Minibinder design against a Cohnella DUF309 protein

The target is a DUF309 domain-containing protein from Cohnella, and the sequence used may represent one domain of it. Its site is mostly helical, mixing aromatic and aliphatic side chains with many basic ones.

Target sequence: MIAFNYPNEYIHYLAEYNGSRDYFECHEIMEEYWKENPDSELKTCWLVLIRIPVCLYHARRGNWAGAIKLMGKAVVEAEPDLFDKLGLDGKQLVKNLNQVLLDWKKSNVTYEDIELTITDPELLEAAKRRCQQLGYTWRINGLEAGDSIIHRHLTRDRSDVVLARAESAKRKALSREIPSKHNHP

Starting binder, 67 residues in three helices: MSIVEEFKKKYMEIVRNYDDPDEMREAMEELLEEYLELVEETGQETEETVEEMIRLVREFLWMVNYL

Predicted starting complex, target first:
């Protein structure tokens, strides 16, 4: 058995995910790490760990169509053996994601937390300690997060996005065009 | 149904009916332009209404980055 040194960013992610339930912050932490580590053997896992909080953000705000599409990508990309290397129960995670996807496609769907089952006691202790250091209670219900967290949005210092929409509005009046650019995964 | 609620309904239809992220993005931007014009024409152009629609589009574009 080979010990894996968990990145501080991953531990911080788990503390936010289980503590604050600030899914926007979870995404910020992991996306920065994922971009800075393009050669990681676990790159696909980092991407799935980004998609999960983005899914939950949209689900908690009632955008079920968006949550369903994002979850579909996460399910396809999740590799249980790689999540085992991250100190998680990879089989249980894949089962949970598949079940969530099925449940979200039903009528009268409601938000429920998704468990990332931590199997490595050293990781669990590190995440709980970080959660305590940040002042959070471990594993609050995601619906009990404050309104400012649930409704947190991207617009902090994102003025170029606003300019792009203004430019798109002008372009609609003048012509039609199929966008061909990709911004970033 | 309020104009913001109608906008949200059409936003969700775009998410549901498109699979290609680029086509989704274009459809949403057209929807925003359409509804910005609609609120102006119908006298419903309040700061709250316009900002809510723009906020919803920002969240949509963020979601699309992970599709």
């Amino acid at each position: 058995m080979i010990a894996f040194n968990y990145p501080n960013e991953y531990i911080h992610y788990l503390a936010e995910y289980n503590g604050s339930r600030d899914y926007f912050e979870c995404h910020e932490i992991m996306e920065e790490y994922w971009k800075e580590n393009p050669d990681s053997e676990l790159k696909t896992c980092w991407l799935v760990l980004i998609r999960i909080p983005v899914c939950l953000y949209h689900a908690r705000r009632g955008n079920w169509a968006g949550a369903i599409k994002l979850m579909g990508k996460a399910v396809v990309e999740a590799e249980p053996d790689l999540f085992d290397k991250l100190g998680l129960d990879g089989k249980q995670l894949v089962k949970n994601l598949n079940q969530v996807l099925l449940d979200w496609k039903k009528s009268n769907v409601t938000y429920e937390d998704i468990e990332l089952t931590i199997t490595d006691p050293e990781l669990l202790e590190a995440a709980k300690r970080r959660c305590q250091q940040l002042g959070y209670t471990w594993r609050i219900n995601g619906l009990e997060a404050g309104d400012s967290i649930i409704h947190r949005h991207l617009t902090r210092d994102r003025s170029d996005v606003v300019l792009a929409r203004a430019e798109s509005a002008k372009r609609k009046a003048l012509s039609r065009e199929i966008p061909s650019k990709h911004n970033h995964p | 149904m309020s104009i913001v609620e109608e906008f949200k309904k059409k936003y969700m239809e775009i998410v549901r009916n498109y699979d290609d992220p680029d086509e989704m993005r274009e459809a949403m931007e057209e929807l925003l332009e359409e509804y910005l014009e609609l609120v102006e024409e119908t006298g419903q152009e309040t700061e709250e209404t316009v900002e809510e629609m723009i906020r919803l589009v920002r969240e949509f574009l963020w979601m699309v980055n992970y599709l």

All structures and binding outcomes here were computed, and none was measured experimentally. Substitutions were made in the binder, and the residues they contacted belong to the target.

Mutant 1 was p.Asp19Gln + p.Tyr66His. Loop residue Asp19 had formed a salt bridge with target Lys69, while Tyr66, in helix 3, hydrogen-bonded to target His27 and Glu31 and packed against Ile50 and Val54. Predicted binding was reduced, and no reliable pose emerged. The lost charge or the smaller ring could have been responsible.

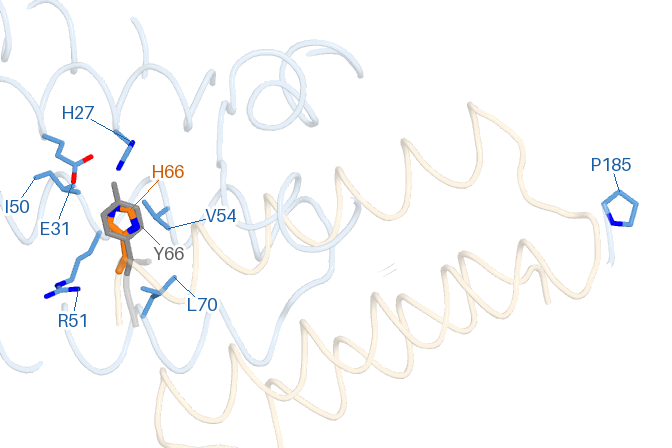
Binder p.Tyr66His near target His27, Glu31, Ile50 and Val54, with the old side chain gray, the new one orange and target residues blue. These views use one predicted model apiece and draw its polar contacts as dashes; some don't hold up in repeat predictions, and the text doesn't count them.

Mutant 2 combined p.Arg58Lys + p.Tyr66His. Arg58, in helix 3, had only grazed target Val161, and Tyr66 had the contacts just described. The modelled interaction got much weaker, with no dependable placement of the binder. Tyr66 was the likelier cause, although Arg58's slight contact did not explain why this pair fared worse than the previous one.

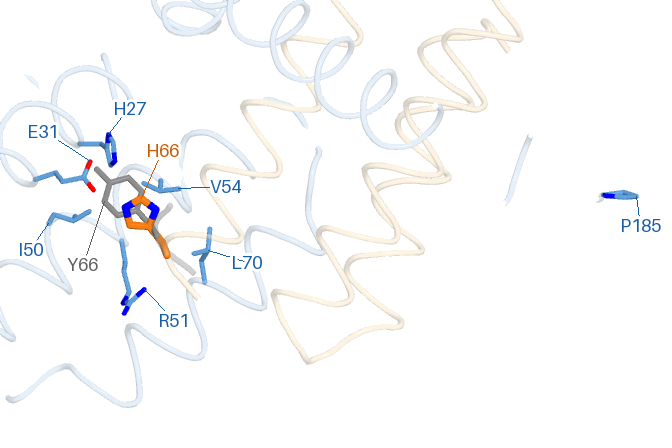
Binder p.Tyr66His with target His27, Glu31, Arg51 and Leu70.

Mutant 3 carried p.Glu26Lys, at a helix 2 position with no steady target contact. Predicted binding improved, making this the running best. Lys26 made no steady contact either, but the pose shifted and binder Glu45 gained a salt bridge with target Lys172. Any benefit was presumably indirect.

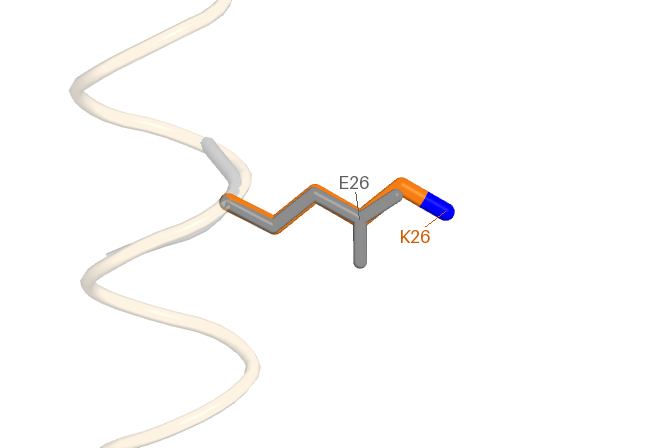
Binder p.Glu26Lys, with the old binder overlaid on the new pose and no target residue close enough to draw.

Mutant 4 added p.Glu59Tyr to the Lys26 design. Glu59, in helix 3, had a salt bridge with target Arg61 and a hydrogen bond to Tyr57, and lay against His58 and Leu154. The mutant scored far below the running best in predicted binding and had no trustworthy pose. A bulky, neutral ring probably could not stand in for a carboxylate beside arginine.

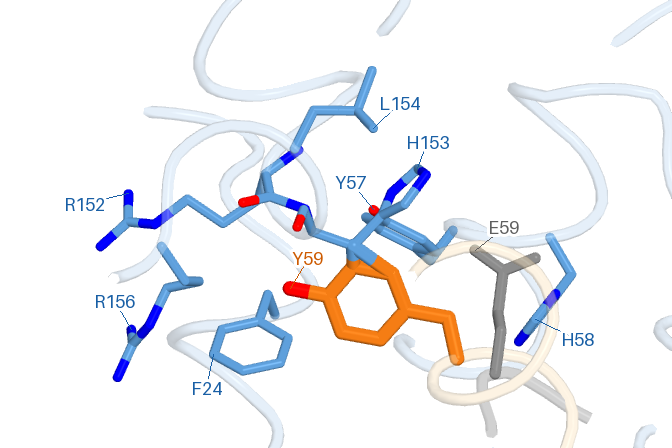
Binder p.Glu59Tyr among target Tyr57, His58, His153 and Leu154.

Mutant 5 was p.Met24Asn + p.Glu59Thr. Met24, in helix 2, had rested on target Lys69, and Glu59 had paired with target Arg61. Predicted binding fell sharply, leaving the pose uncertain. Removing the charge at position 59 again may have been enough, though making position 24 polar could have contributed.

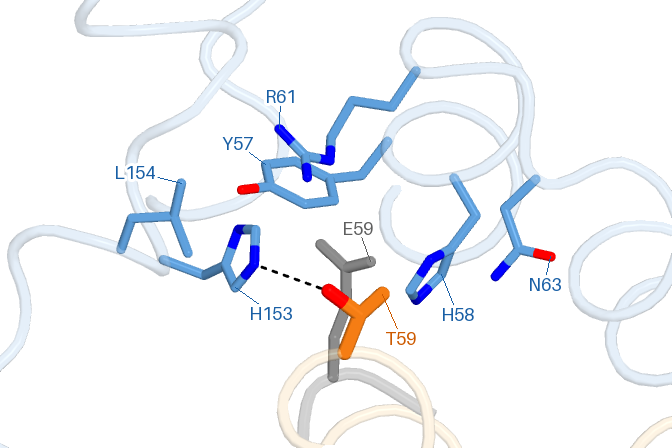
Binder p.Glu59Thr near target Tyr57, His58 and Arg61.

Mutant 6 joined p.Glu51Lys + p.Leu67Arg. Glu51, in helix 3, had a salt bridge with target Arg165, and the terminal Leu67 packed against target Lys69 and Leu70. The modelled interaction was much weaker, and no convincing pose was found. Both substitutions brought positive charge toward basic target residues, so repulsion was plausible at either position.

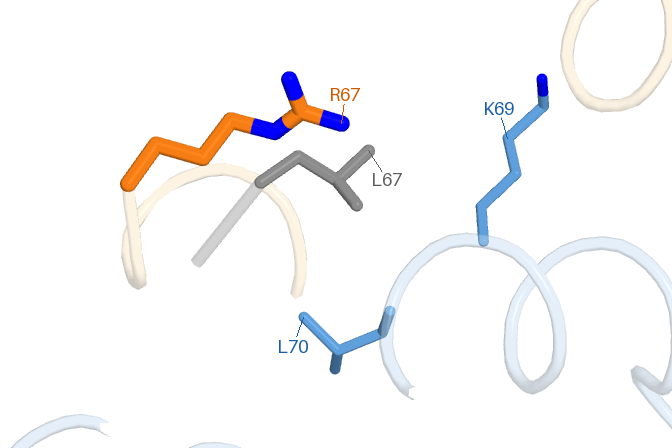
Binder p.Leu67Arg beside target Lys69 and Leu70, with the mutant overlaid on the earlier pose.

Mutant 7 carried p.Tyr66His alone, replacing the ring that reached target His27, Glu31, Ile50 and Val54. Predicted binding was reduced. His66 kept its contacts with His27 and Val54 and a backbone hydrogen bond with target Arg51, but lost Glu31 and Ile50. The pose shifted, and binder Glu59 lost its hydrogen bond to target Tyr57. Histidine was probably too short to span this pocket, consistent with mutants 1 and 2.

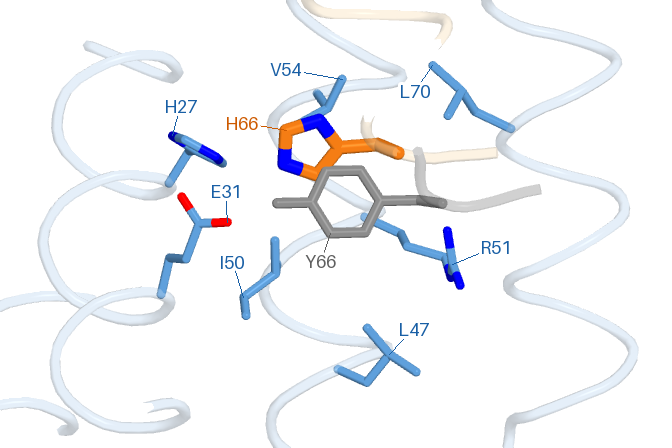
Binder p.Tyr66His among target His27, Glu31, Ile50, Arg51 and Val54.

Mutant 8 was p.Arg55Met, in helix 3, where arginine had packed against target Leu154. Predicted binding was essentially unchanged, and the substitution was not kept. Met55 touched target Leu154 and Arg158, and binder Glu51 gained a salt bridge with Arg158. A long side chain seemed to suffice here, charged or not.

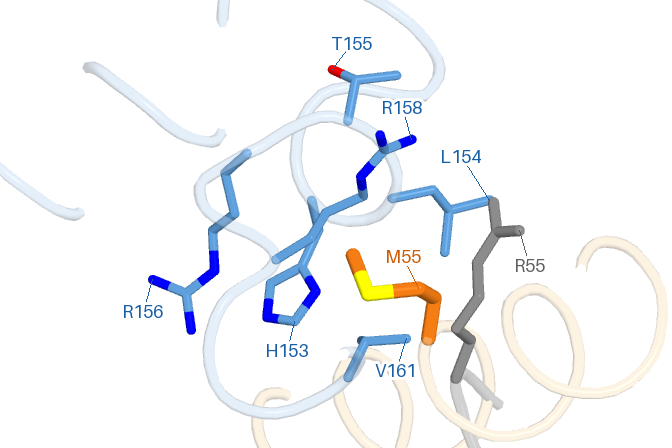
Binder p.Arg55Met near target Leu154 and Arg158.

Mutant 9 combined p.Glu51Pro + p.Glu59Gln, replacing the salt-bridge partners of target Arg165 and Arg61, respectively. In predicted binding it scored far below the running best, without a reliable pose. Glutamine preserves glutamate's shape but not its charge, which fitted the earlier results at position 59. Proline could also have distorted helix 3, so the cause remained open.

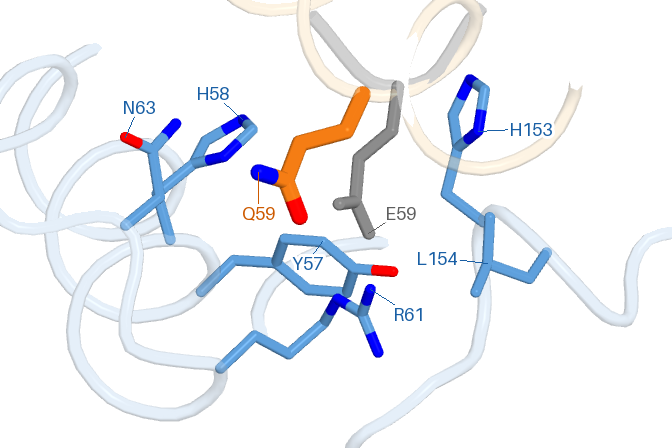
Binder p.Glu59Gln near target Tyr57, His58 and Arg61, with the mutant overlaid on the earlier pose.

Mutant 10 was p.Met12Ile + p.Met63Lys. Met12, in helix 1, had only brushed target Asn63 and Ala65, whereas Met63, in helix 3, packed against target His58, Gly66 and Leu70. Predicted binding was greatly reduced, and the binder could not be placed with confidence. Burying a charge on this largely nonpolar patch was the likeliest reason, though neither substitution was tested alone.

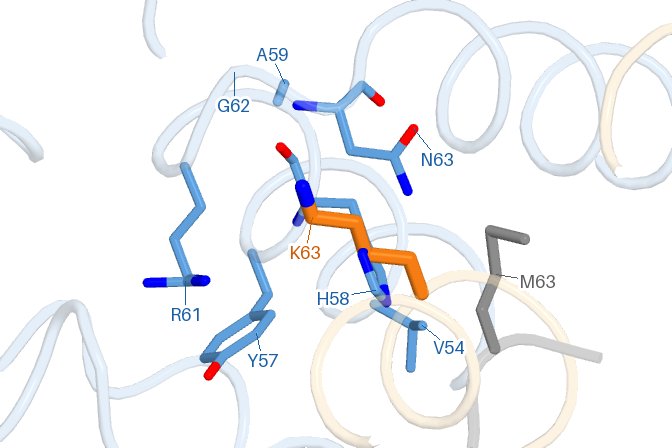
Binder p.Met63Lys near target His58, Arg61 and Asn63, with the mutant overlaid on the earlier pose.

Mutant 11 paired p.Glu45Lys + p.Glu51Asp. Loop residue Glu45 had a salt bridge with target Lys172, and Glu51 had one with target Arg165. The modelled interaction got weaker. The pose shifted, and neither new residue held a steady contact. Lysine may have been repelled by this basic helix, and aspartate may have been too short to reach it.

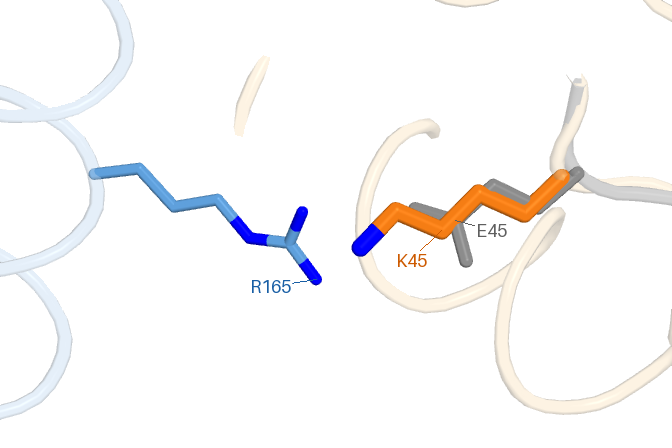
Binder p.Glu45Lys with target Arg165, the old binder overlaid on the new pose.

Mutant 12 carried p.Trp62Phe + p.Met63Val, in helix 3. Trp62 had packed against target Phe24, His27, Val54, Tyr57 and His153 and hydrogen-bonded to His27, while Met63 covered target His58, Gly66 and Leu70. Predicted binding improved greatly, and this became the running best. Phe62 stayed in the pocket, giving up His153 and the His27 hydrogen bond for packing and a backbone hydrogen bond with His58. Val63 kept methionine's partners. As the pose shifted, binder Arg16 gained a backbone hydrogen bond with target Lys69, and binder Glu59 left target Tyr57. The smaller side chains may have let the helix seat better, but their separate effects were unknown.

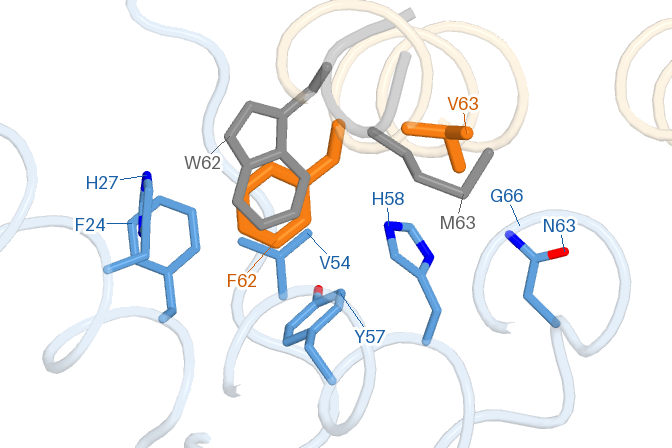
Binder p.Trp62Phe + p.Met63Val among target Phe24, His27, Val54, Tyr57, His58 and Gly66.

Mutant 13 added p.Met12Asp + p.Glu45Asp to that design. Met12 now lay against target Asn63, and Glu45 paired with target Lys172. The modelled interaction got stronger, and both substitutions were carried forward. Asp12 touched target Ala65, and Asp45 formed a salt bridge with target Arg176. Binder Lys8 replaced Tyr11 in hydrogen-bonding to target Asn63. Keeping an acid at position 45 probably suited the basic helix, but the gain could not be assigned to either substitution.

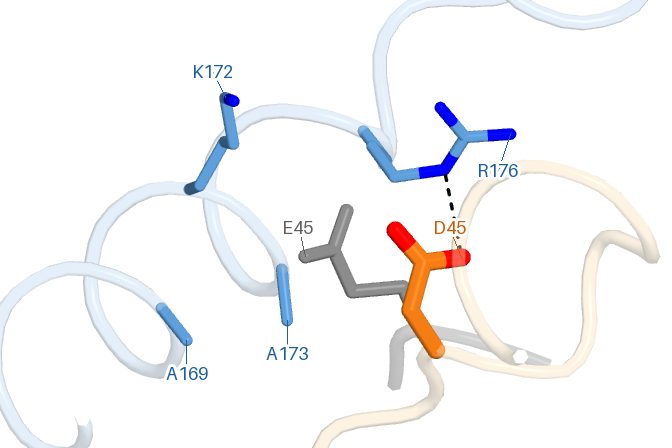
Binder p.Glu45Asp near target Lys172 and Arg176.

Mutant 14 was p.Leu36Ile + p.Glu40Lys, in helix 2. Leu36 had packed against target Arg165 and Ala169, and Glu40 had a salt bridge with target Lys172. Predicted binding stayed about level, so the running best stood. Ile36 retained only Ala169, and Lys40 scarcely reached Lys172. That salt bridge apparently contributed little, perhaps because it was exposed to solvent.

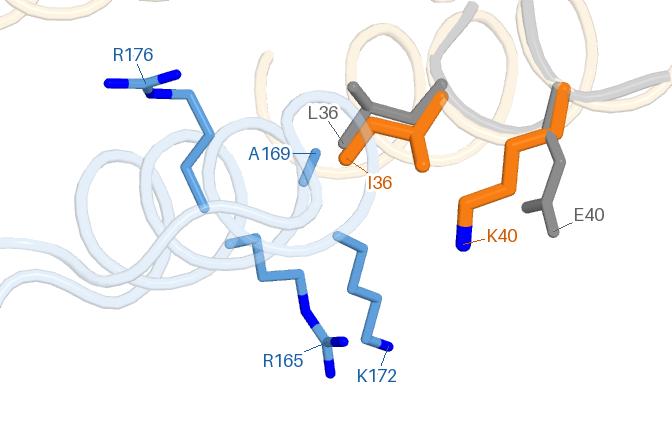
Binder p.Leu36Ile + p.Glu40Lys near target Arg165, Ala169 and Lys172.

Mutant 15 carried p.Thr49Val, at a helix 3 position with no steady target contact. Predicted binding was about the same, and threonine was retained. Val49 also stayed clear of the target, which probably explained the result. New contacts elsewhere, including a salt bridge from binder Arg25 to target Asp160, brought no evident benefit.

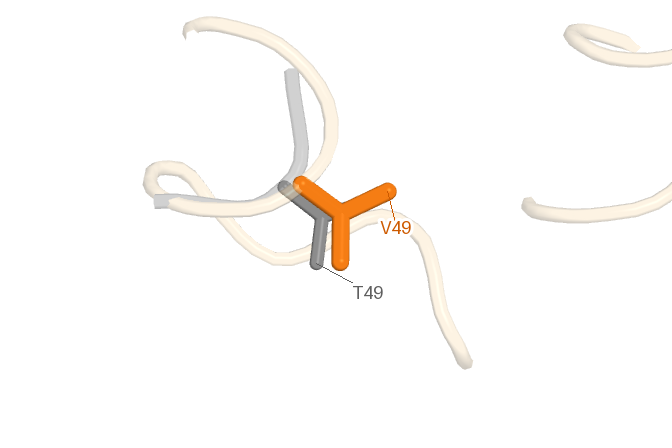
Binder p.Thr49Val, with no target residue close enough to draw.

The best design overall was mutant 13, carrying p.Met12Asp + p.Glu26Lys + p.Glu45Asp + p.Trp62Phe + p.Met63Val. Its predicted binding was far above that of the start, with a confidently modelled interface.

Final sequence: MSIVEEFKKKYDEIVRNYDDPDEMRKAMEELLEEYLELVEETGQDTEETVEEMIRLVREFLFVVNYL

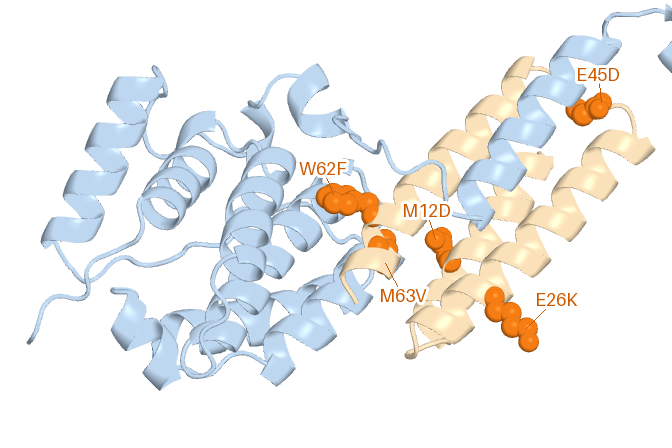
The whole final complex, with the target pale blue, the binder pale orange and side chains that differ from the start as orange spheres.

For this target, the predictions favored an interface carried by the end of binder helix 3. Tyr66 supplied a long aromatic side chain with a hydroxyl, reaching target His27 and Glu31. Phe62 and Val63, favored as a pair, supplied compact hydrophobic packing from target Phe24 and Tyr57 across to Leu70. Glu59 supplied an acid for target Arg61, and every mutant lacking it scored far lower in predicted binding.

With less certainty, the predictions favored acids at binder positions 45 and 51, facing the basic helix from target Arg165 to Arg176, and keeping binder Asp19, Met24 and Leu67 around target Lys69. Lys26 helped without a steady contact, while positions 36, 40, 49 and 55 tolerated the substitutions tried. The predictions argued against histidine at 66 and loss of the acid at 59. On evidence from paired substitutions only, they also disfavored proline at 51 and positive charge at 45, 51, 63 or 67.